# Substitutions in a minibinder against bacterial TsaE

The target is the bacterial tRNA threonylcarbamoyladenosine biosynthesis protein TsaE.

Target sequence: MPSESFTTNAPAETQAFGRRLAALLRPGAVVGLIGQLGSGKTCLVQSVCEAVGVTEHVTSPTFILINEYNGIGAGGRSLPVYHFDLYRLMGEEELLDLGCEDYFYGQGVCLVEWADMAGDLLPEDHTSIQIEHAGENVRHFNVRWGRLAADV

Starting 92-residue binder, the first template: GVMEFVRQAEDLLGRAKAVSQAIRASSDRREQRRLARRLRGLLAQLRALVADPPPEVEEIAALASGGHRAITYMDYVKRMMARYARLVRRYQ

Co-folded model of the target and the binder:
């Protein structure tokens, strides 16, 4: 599976990656985000959402697990965006009970924070983005593109 | 506020999960009934917690329902409570 690694040295560079990622997203894409608290997962999600025209205020609030937004994809078509924050879940069984399969195998785009909590429930060909804190404004990214590799 | 509510709910749900796992692992009917009574007690505490949530939790729920769809942590807690209630009924 195609992969890439790179480093950002400011939040603006992470936002630029978010815009690049958004340009690659297609209906049915699932993007898993893995990283420690404060690593930039939500910043990346905000940048992707902004790039596809989501007008709602995008946060990762402690109290909301799944948000459904309406974005605009290629050609001006409607593109549902599903933002997951799995920090508080106890495991995969609980995620199944929330109906995750309708999202992961649906026609929208899933942006899944704390995706390691989803385990084997994520589609095998999902995009995986690991973000490591490497300094005050320094982050290391490891991206496995999965199905989106054909569009990179 | 919200973090205290979440902390209390996480504690109760974690304890309920452990008791439910013990029920499933037991082959002793008397032990299963004791564990089911303990689970019922944890459910009562969960019900009390969700019946009087902090104002901030209510505000978040109102925003989540007000024009876009969301699944909240409160929705998750309520689903888990229903699951444990069914387990209590099975083994009481």
């Amino acid at each position: 599976m195609p992969s890439e690694s790179f480093t950002t040295n400011a939040p603006a560079e992470t936002q630029a990656f978010g815009r690049r990622l958004a340009a690659l997203l297609r209906p049915g894409a699932v993007v898993g985000l893995i990283g420690q608290l404060g690593s930039g997962k939500t910043c990346l999600v905000q940048s992707v959402c902004e790039a596809v025209g989501v007008t709602e205020h995008v946060t990762s609030p402690t109290f909301i697990l799944i948000n459904e937004y309406n974005g605009i994809g290629a050609g001006g078509r409607s593109l549902p965006v599903y933002h997951f924050d799995l920090y508080r879940l106890m495991g995969e069984e609980e995620l199944l009970d929330l109906g995750c399969e309708d999202y992961f195998y649906g026609q929208g785009v899933c942006l899944v924070e704390w995706a390691d909590m989803a385990g084997d429930l994520l589609p095998e060909d999902h995009t995986s983005i690991q973000i490591e804190h490497a300094g005050e404004n320094v982050r290391h990214f490891n991206v496995r593109w999965g199905r989106l590799a054909a569009d990179v | 506020g919200v973090m205290e509510f979440v902390r209390q709910a996480e504690d109760l749900l974690g304890r309920a999960k452990a008791v439910s796992q013990a029920i499933r692992a037991s082959s002793d009917r008397r032990e299963q009934r004791r564990l089911a009574r303990r689970l019922r007690g944890l459910l009562a505490q969960l019900r009390a917690l969700v019946a009087d949530p902090p104002p901030e939790v209510e505000e978040i729920a109102a925003l989540a329902s007000g024009g876009h769809r969301a699944i909240t942590y409160m929705d998750y807690v309520k689903r888990m409570m229903a699951r444990y209630a069914r387990l209590v009924r099975r083994y009481q």

All structures here are computed models, and whether a substitution helped, hurt or did nothing was likewise judged by computation, not by experiment.

## Helix 1 at position 13

The first variant was Leu13Tyr, and it is expected to be a weaker binder than the template. Leu13 sits on the binder's first helix, where it packed against Met90 in a loop of the target. Tyr13 still touched Met90, but nearby contacts shifted: the binder's Lys17 lost its hydrogen bond to the Met90 backbone, and Phe5 and Val57 came away from target Phe63. Tyr76 gained a hydrogen bond to target Asp97. A likely reason is that the larger ring disturbed its neighbours. The template stayed as it was.

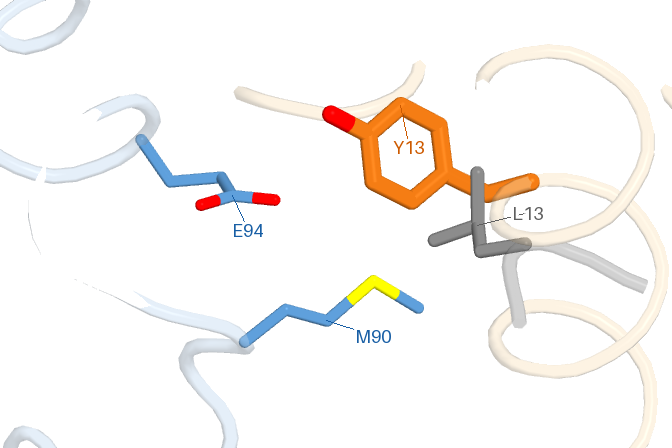
Close-up of Leu13Tyr with target residues Met90 and Glu94; the old side chain is gray, the new one orange and the target blue. In every panel, a dashed line is a polar contact in that particular model; some don't hold up in repeat predictions, and the text doesn't count them.

Leu13Lys came next, and its predicted effect was close to neutral. Lys13 kept the packing on Met90 and added a hydrogen bond to the backbone of target Arg88. Against that, Lys17 lost its salt bridge with target Glu94, and two small contacts of helix 1 with the target, Phe5 on Phe63 and Val6 on Arg88, disappeared. Gains and losses plausibly cancelled. The original Leu13 was kept.

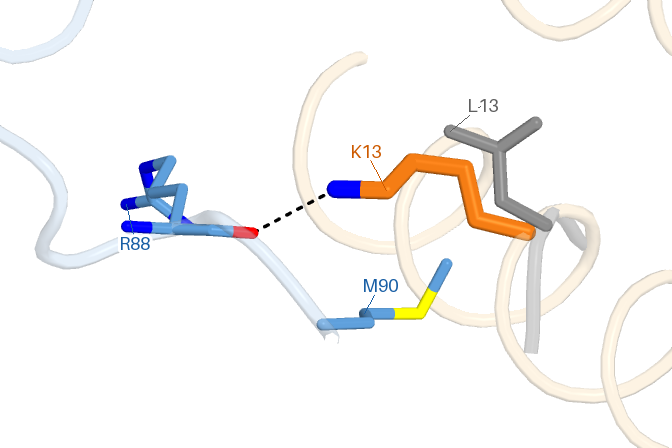
Close-up of Leu13Lys with target residues Arg88 and Met90.

## The binder strand at position 71

Ile71Val ranked about level with the template. Ile71 lies on the binder's short strand, which pairs backbone to backbone with target Leu65 and Ile66, while its side chain packs on Ile66. Val71 kept all of this. The two side chains are similar in shape and equally greasy, which probably explains the small difference. The template was not changed.

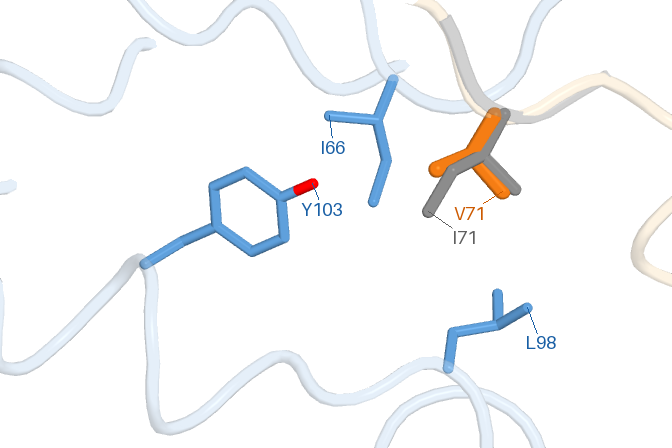
Close-up of Ile71Val with target residues Ile66, Leu98 and Tyr103.

At the same position, Ile71Tyr is predicted to bind worse. The strand pairing survived, and Tyr71 reached more of the target than Ile71 had, packing on Leu65, Ile66 and Leu98. More contact did not mean a better prediction, perhaps because a bulky ring with a polar hydroxyl fits poorly in a greasy spot. Ile71 stayed.

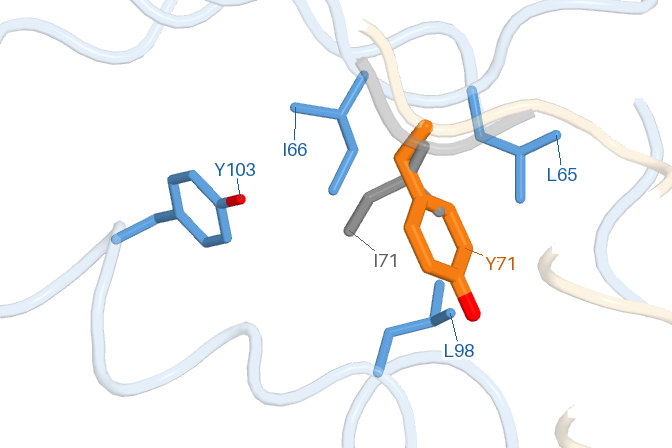
Close-up of Ile71Tyr with target residues Leu65, Ile66, Leu98 and Tyr103.

## Helices 1 and 4 together

The next variant joined four substitutions, Phe5Tyr/Leu13Met/Lys17Arg/Arg83Leu, and it ranks worse than the template. Tyr5 and Met13 held no steady contact with the target, whereas Phe5 had packed on Phe63 and Leu13 on Met90. Arg17 gave up Met90 but formed salt bridges with target Glu93, Glu94 and Asp97. On helix 4, Leu83 lost the salt bridges that Arg83 had made with Glu93 and Asp97, an expected cost of removing a positive charge beside acidic residues. The four changes came together, so the blame cannot be divided. None was carried forward.

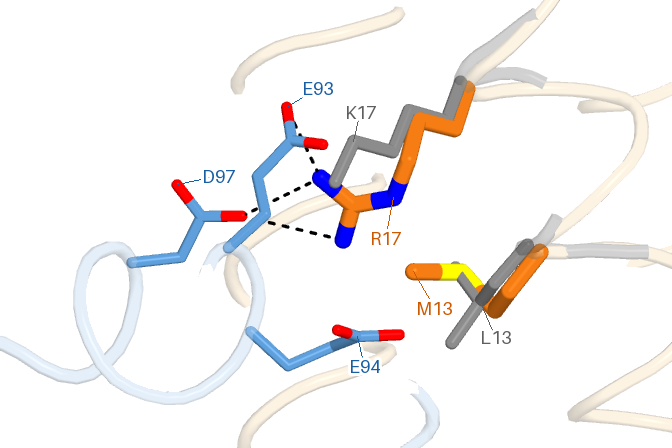
Close-up of Lys17Arg and Leu13Met, with the old binder laid onto the new pose and target residues Glu93, Glu94 and Asp97.

Ala70Arg/Tyr73Lys/Arg79Glu/Arg83His was another combined variant, and it is predicted to bind much worse. The model could not place this binder on the target with confidence, so there are no new contacts to compare. In the template, Tyr73 packed on target Phe63, Leu65 and Arg88, Arg79 hydrogen-bonded to the backbone of Asp97, and Arg83 paired with Glu93 and Asp97. Ala70 made only marginal contact. Charge is a plausible culprit, since Lys73 would sit near Arg88 and Glu79 near Asp97, but no single substitution can be singled out. The template stood.

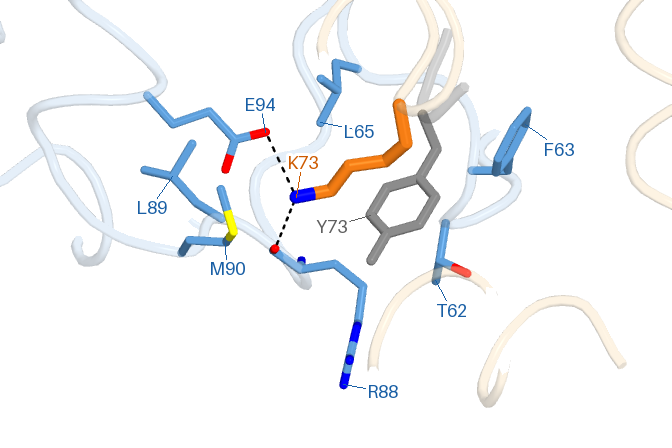
Close-up of Tyr73Lys with target residues Thr62, Phe63, Leu65, Arg88, Leu89, Met90 and Glu94.

## Helix 4 at positions 73, 76 and 80

For Tyr73Trp alone, the predicted effect was roughly nil. Trp73 repeated the contacts of Tyr73 on target Phe63, Leu65 and Arg88, including the backbone hydrogen bond with Phe63. Around it, Arg83 gained a salt bridge with Glu94, while Phe5 and Met74 lost their packing on Phe63. One large aromatic residue standing in for another may be why so little changed. Tyr73 remained in the template.

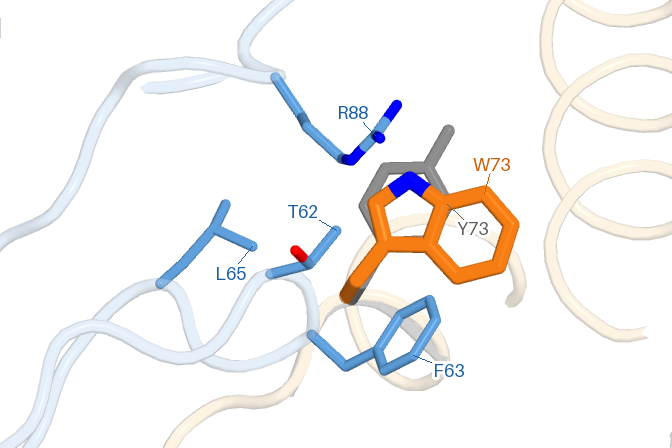
Close-up of Tyr73Trp with target residues Thr62, Phe63, Leu65 and Arg88.

Tyr76Trp is expected to be a weaker binder. Tyr76 packed on target Leu65, Leu89, Glu94 and Leu98, and Trp76 touched the same four. The only loss was Leu13 from Met90, on the other helix. The contact list explains little here; the extra bulk of tryptophan may strain the fit. The substitution was dropped.

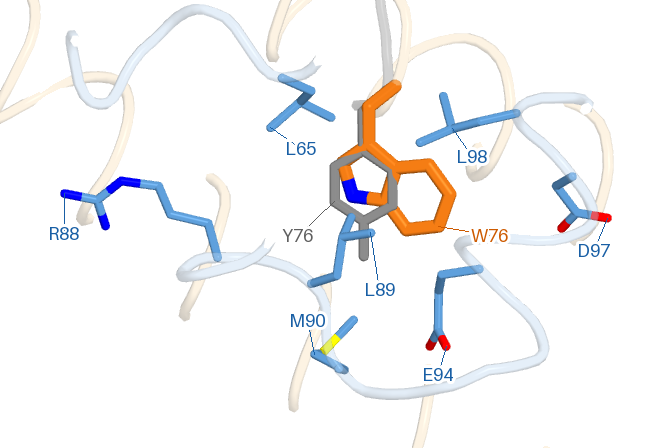
Close-up of Tyr76Trp with target residues Leu65, Arg88, Leu89, Met90, Glu94, Asp97 and Leu98.

With Tyr76Leu, the variant ranks better than the template. Leu76 kept its packing on target Leu65, Glu94 and Leu98 and let go of Leu89. Elsewhere, Arg79 gained a hydrogen bond to the Leu98 backbone, while Leu13 lost Met90 and Tyr73 lost Leu65. Fewer contacts went with a better prediction, which suggests that a compact, greasy side chain suits this spot more than a large ring. Leu76 became part of the template.

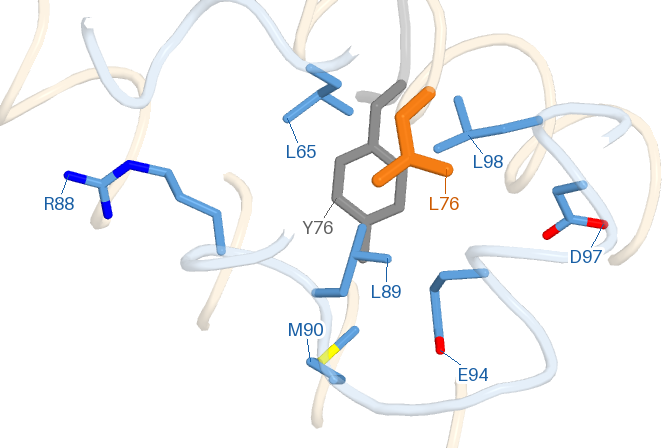
Close-up of Tyr76Leu with target residues Leu65, Arg88, Leu89, Met90, Glu94, Asp97 and Leu98.

Met80Ser, made on that new template, ranks higher again. Met80, one turn further along helix 4, had packed on target Glu94; Ser80 made only marginal contact with Glu94 and Asp97. Meanwhile Leu13 regained Met90 and Met3 picked up Thr62. A small polar residue may simply be more at ease than a greasy one beside two acids. Ser80 was carried forward.

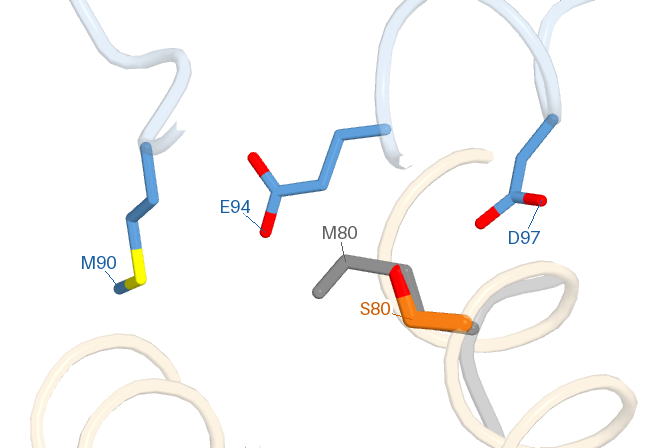
Close-up of Met80Ser with target residues Met90, Glu94 and Asp97.

## Strand 1 and the surrounding contacts

Ile71Phe returned to the strand, and its predicted effect is negative. Phe71 kept the backbone pairing with target Leu65 and Ile66 and the packing on Ile66. The losses lay nearby: Arg69 no longer formed its salt bridge with target Glu68, and Arg79 lost its hydrogen bond to the Leu98 backbone. As with tyrosine here, the size of the ring is the likeliest problem. Ile71 stayed.

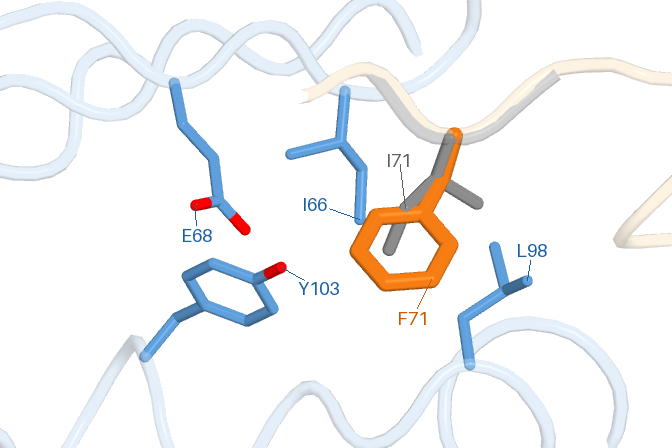
Close-up of Ile71Phe with target residues Ile66, Glu68, Leu98 and Tyr103.

The variant Met3His/Glu10Gln/Val57Arg/Arg69Gln ranks lower than the template. Gln10 replaced a salt bridge to target Arg88 with hydrogen bonds to the same residue. Arg57 lost the packing of Val57 on Phe63, and His3 only grazed Thr62. Gln69 kept its backbone pairing with target Glu68 but not the salt bridge. Losing two charge pairs plausibly hurt, though the four effects cannot be separated. The template was unchanged.

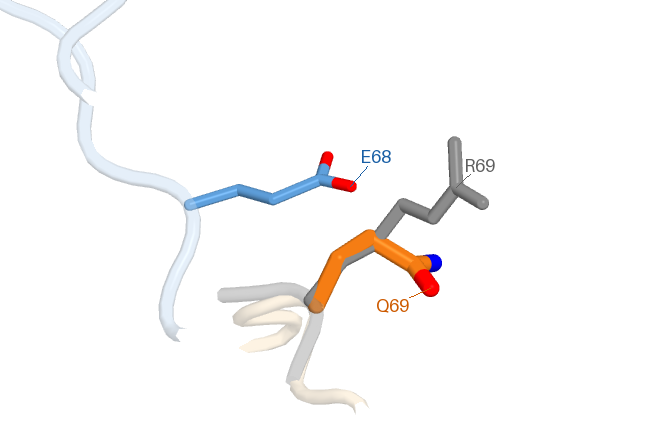
Close-up of Arg69Gln with target residue Glu68.

## Helix 1 at position 17, with three distant positions

Ala16Met/Lys17Leu/Pro53Asn/Glu59Arg is predicted to bind better. Only position 17 touched the target steadily: Lys17 had hydrogen-bonded to the Met90 backbone, and Leu17 packed on Met90 instead. Binder residues Met3 and Leu63 also gained packing on target Phe63, while Phe5 lost it. A greasy side chain against Met90 is a reasonable match, but the contacts say nothing about what the other three substitutions did, and the credit is shared. All four entered the template.

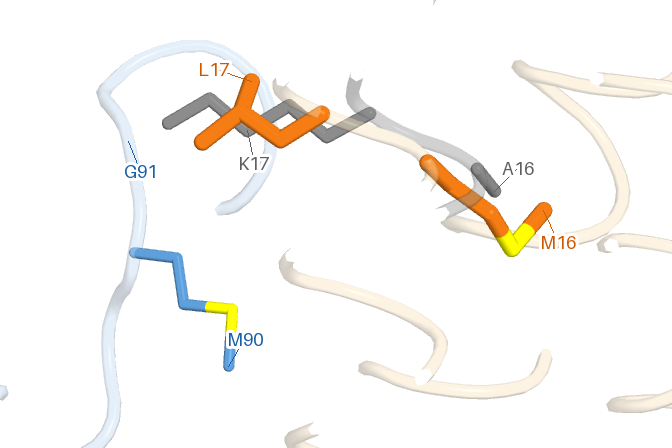
Close-up of Lys17Leu and Ala16Met with target residues Met90 and Gly91.

## Helix 4 at positions 76 and 73

Leu76Phe ranks much worse than the template. Phe76 touched more of the target than Leu76 did, adding Leu89 and Leu98 to Leu65 and Glu94. In exchange, Ile60 lost Phe63, Ala70 lost Ile64 and Ile71 lost Leu98. The ring probably crowds the site, in line with the other aromatic residues modelled here. Leu76 was kept.

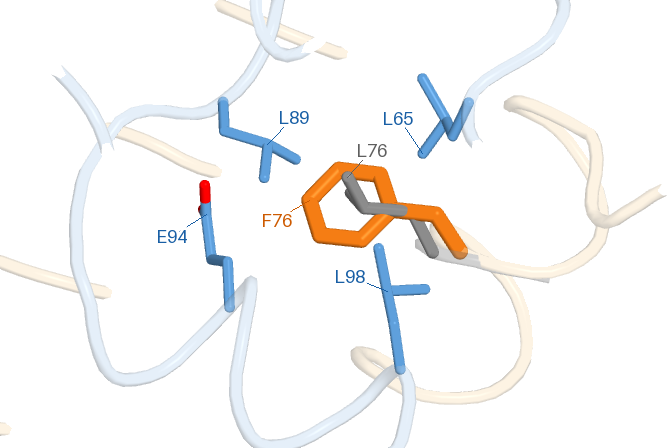
Close-up of Leu76Phe with target residues Leu65, Leu89, Glu94 and Leu98.

Tyr73Trp, now on the updated template, is expected to be a far weaker binder. Trp73 kept the backbone hydrogen bond and the packing on target Phe63, but exchanged Leu65 for Arg88. That modest shift does not account for so large a drop. The same substitution had been neutral on the starting design, so its effect seems to depend on the surrounding residues. Tyr73 stayed.

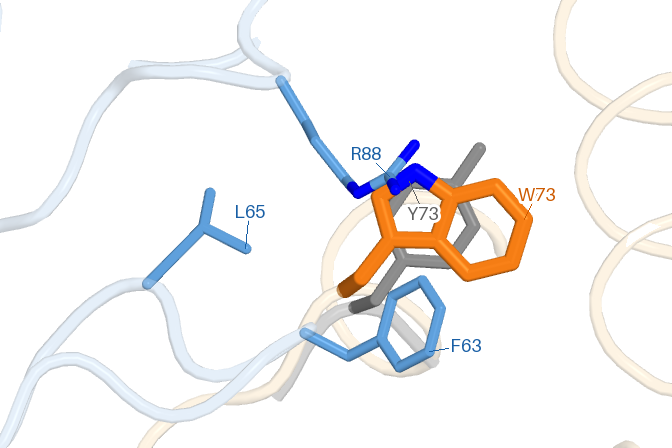
Close-up of Tyr73Trp with target residues Phe63, Leu65 and Arg88.

The overall best is therefore the template carrying Ala16Met, Lys17Leu, Pro53Asn, Glu59Arg, Tyr76Leu and Met80Ser, and it ranks far better than the starting design.

Final design: GVMEFVRQAEDLLGRMLAVSQAIRASSDRREQRRLARRLRGLLAQLRALVADNPPEVERIAALASGGHRAITYMDLVKRSMARYARLVRRYQ

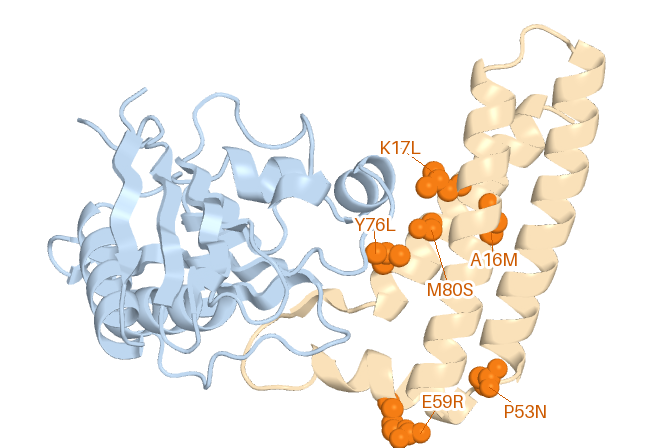
The whole final complex, with the target pale blue, the binder pale orange and the side chains that differ from the start shown as orange spheres.

## What this target wants from a binder

The predictions favor a greasy core with charges at its edge. Binder position 76, facing target Leu65 and Glu94, favors leucine; tyrosine, tryptophan and phenylalanine all ranked below it. Position 71 should hold isoleucine or valine on a strand paired with target Leu65 and Ile66, and the larger aromatics are best avoided. Position 73, against Phe63, favors tyrosine, with tryptophan tolerated only in the starting design.

Near target Met90, leucine at position 13 is a sound choice and lysine was equally acceptable, while tyrosine ranked worse. Leucine at position 17 looks promising, though it was tested only alongside other changes. Serine is favored over methionine at position 80.

Around the acidic residues Glu93 and Asp97, the final model keeps arginine at positions 79 and 83. Replacing them went with worse predictions, but always in combination, so that advice is tentative. The same holds for Glu10 opposite target Arg88 and Arg69 opposite target Glu68. Finally, more contacts alone are a poor guide: several variants here touched as much of the target as the template, or more, and still ranked worse.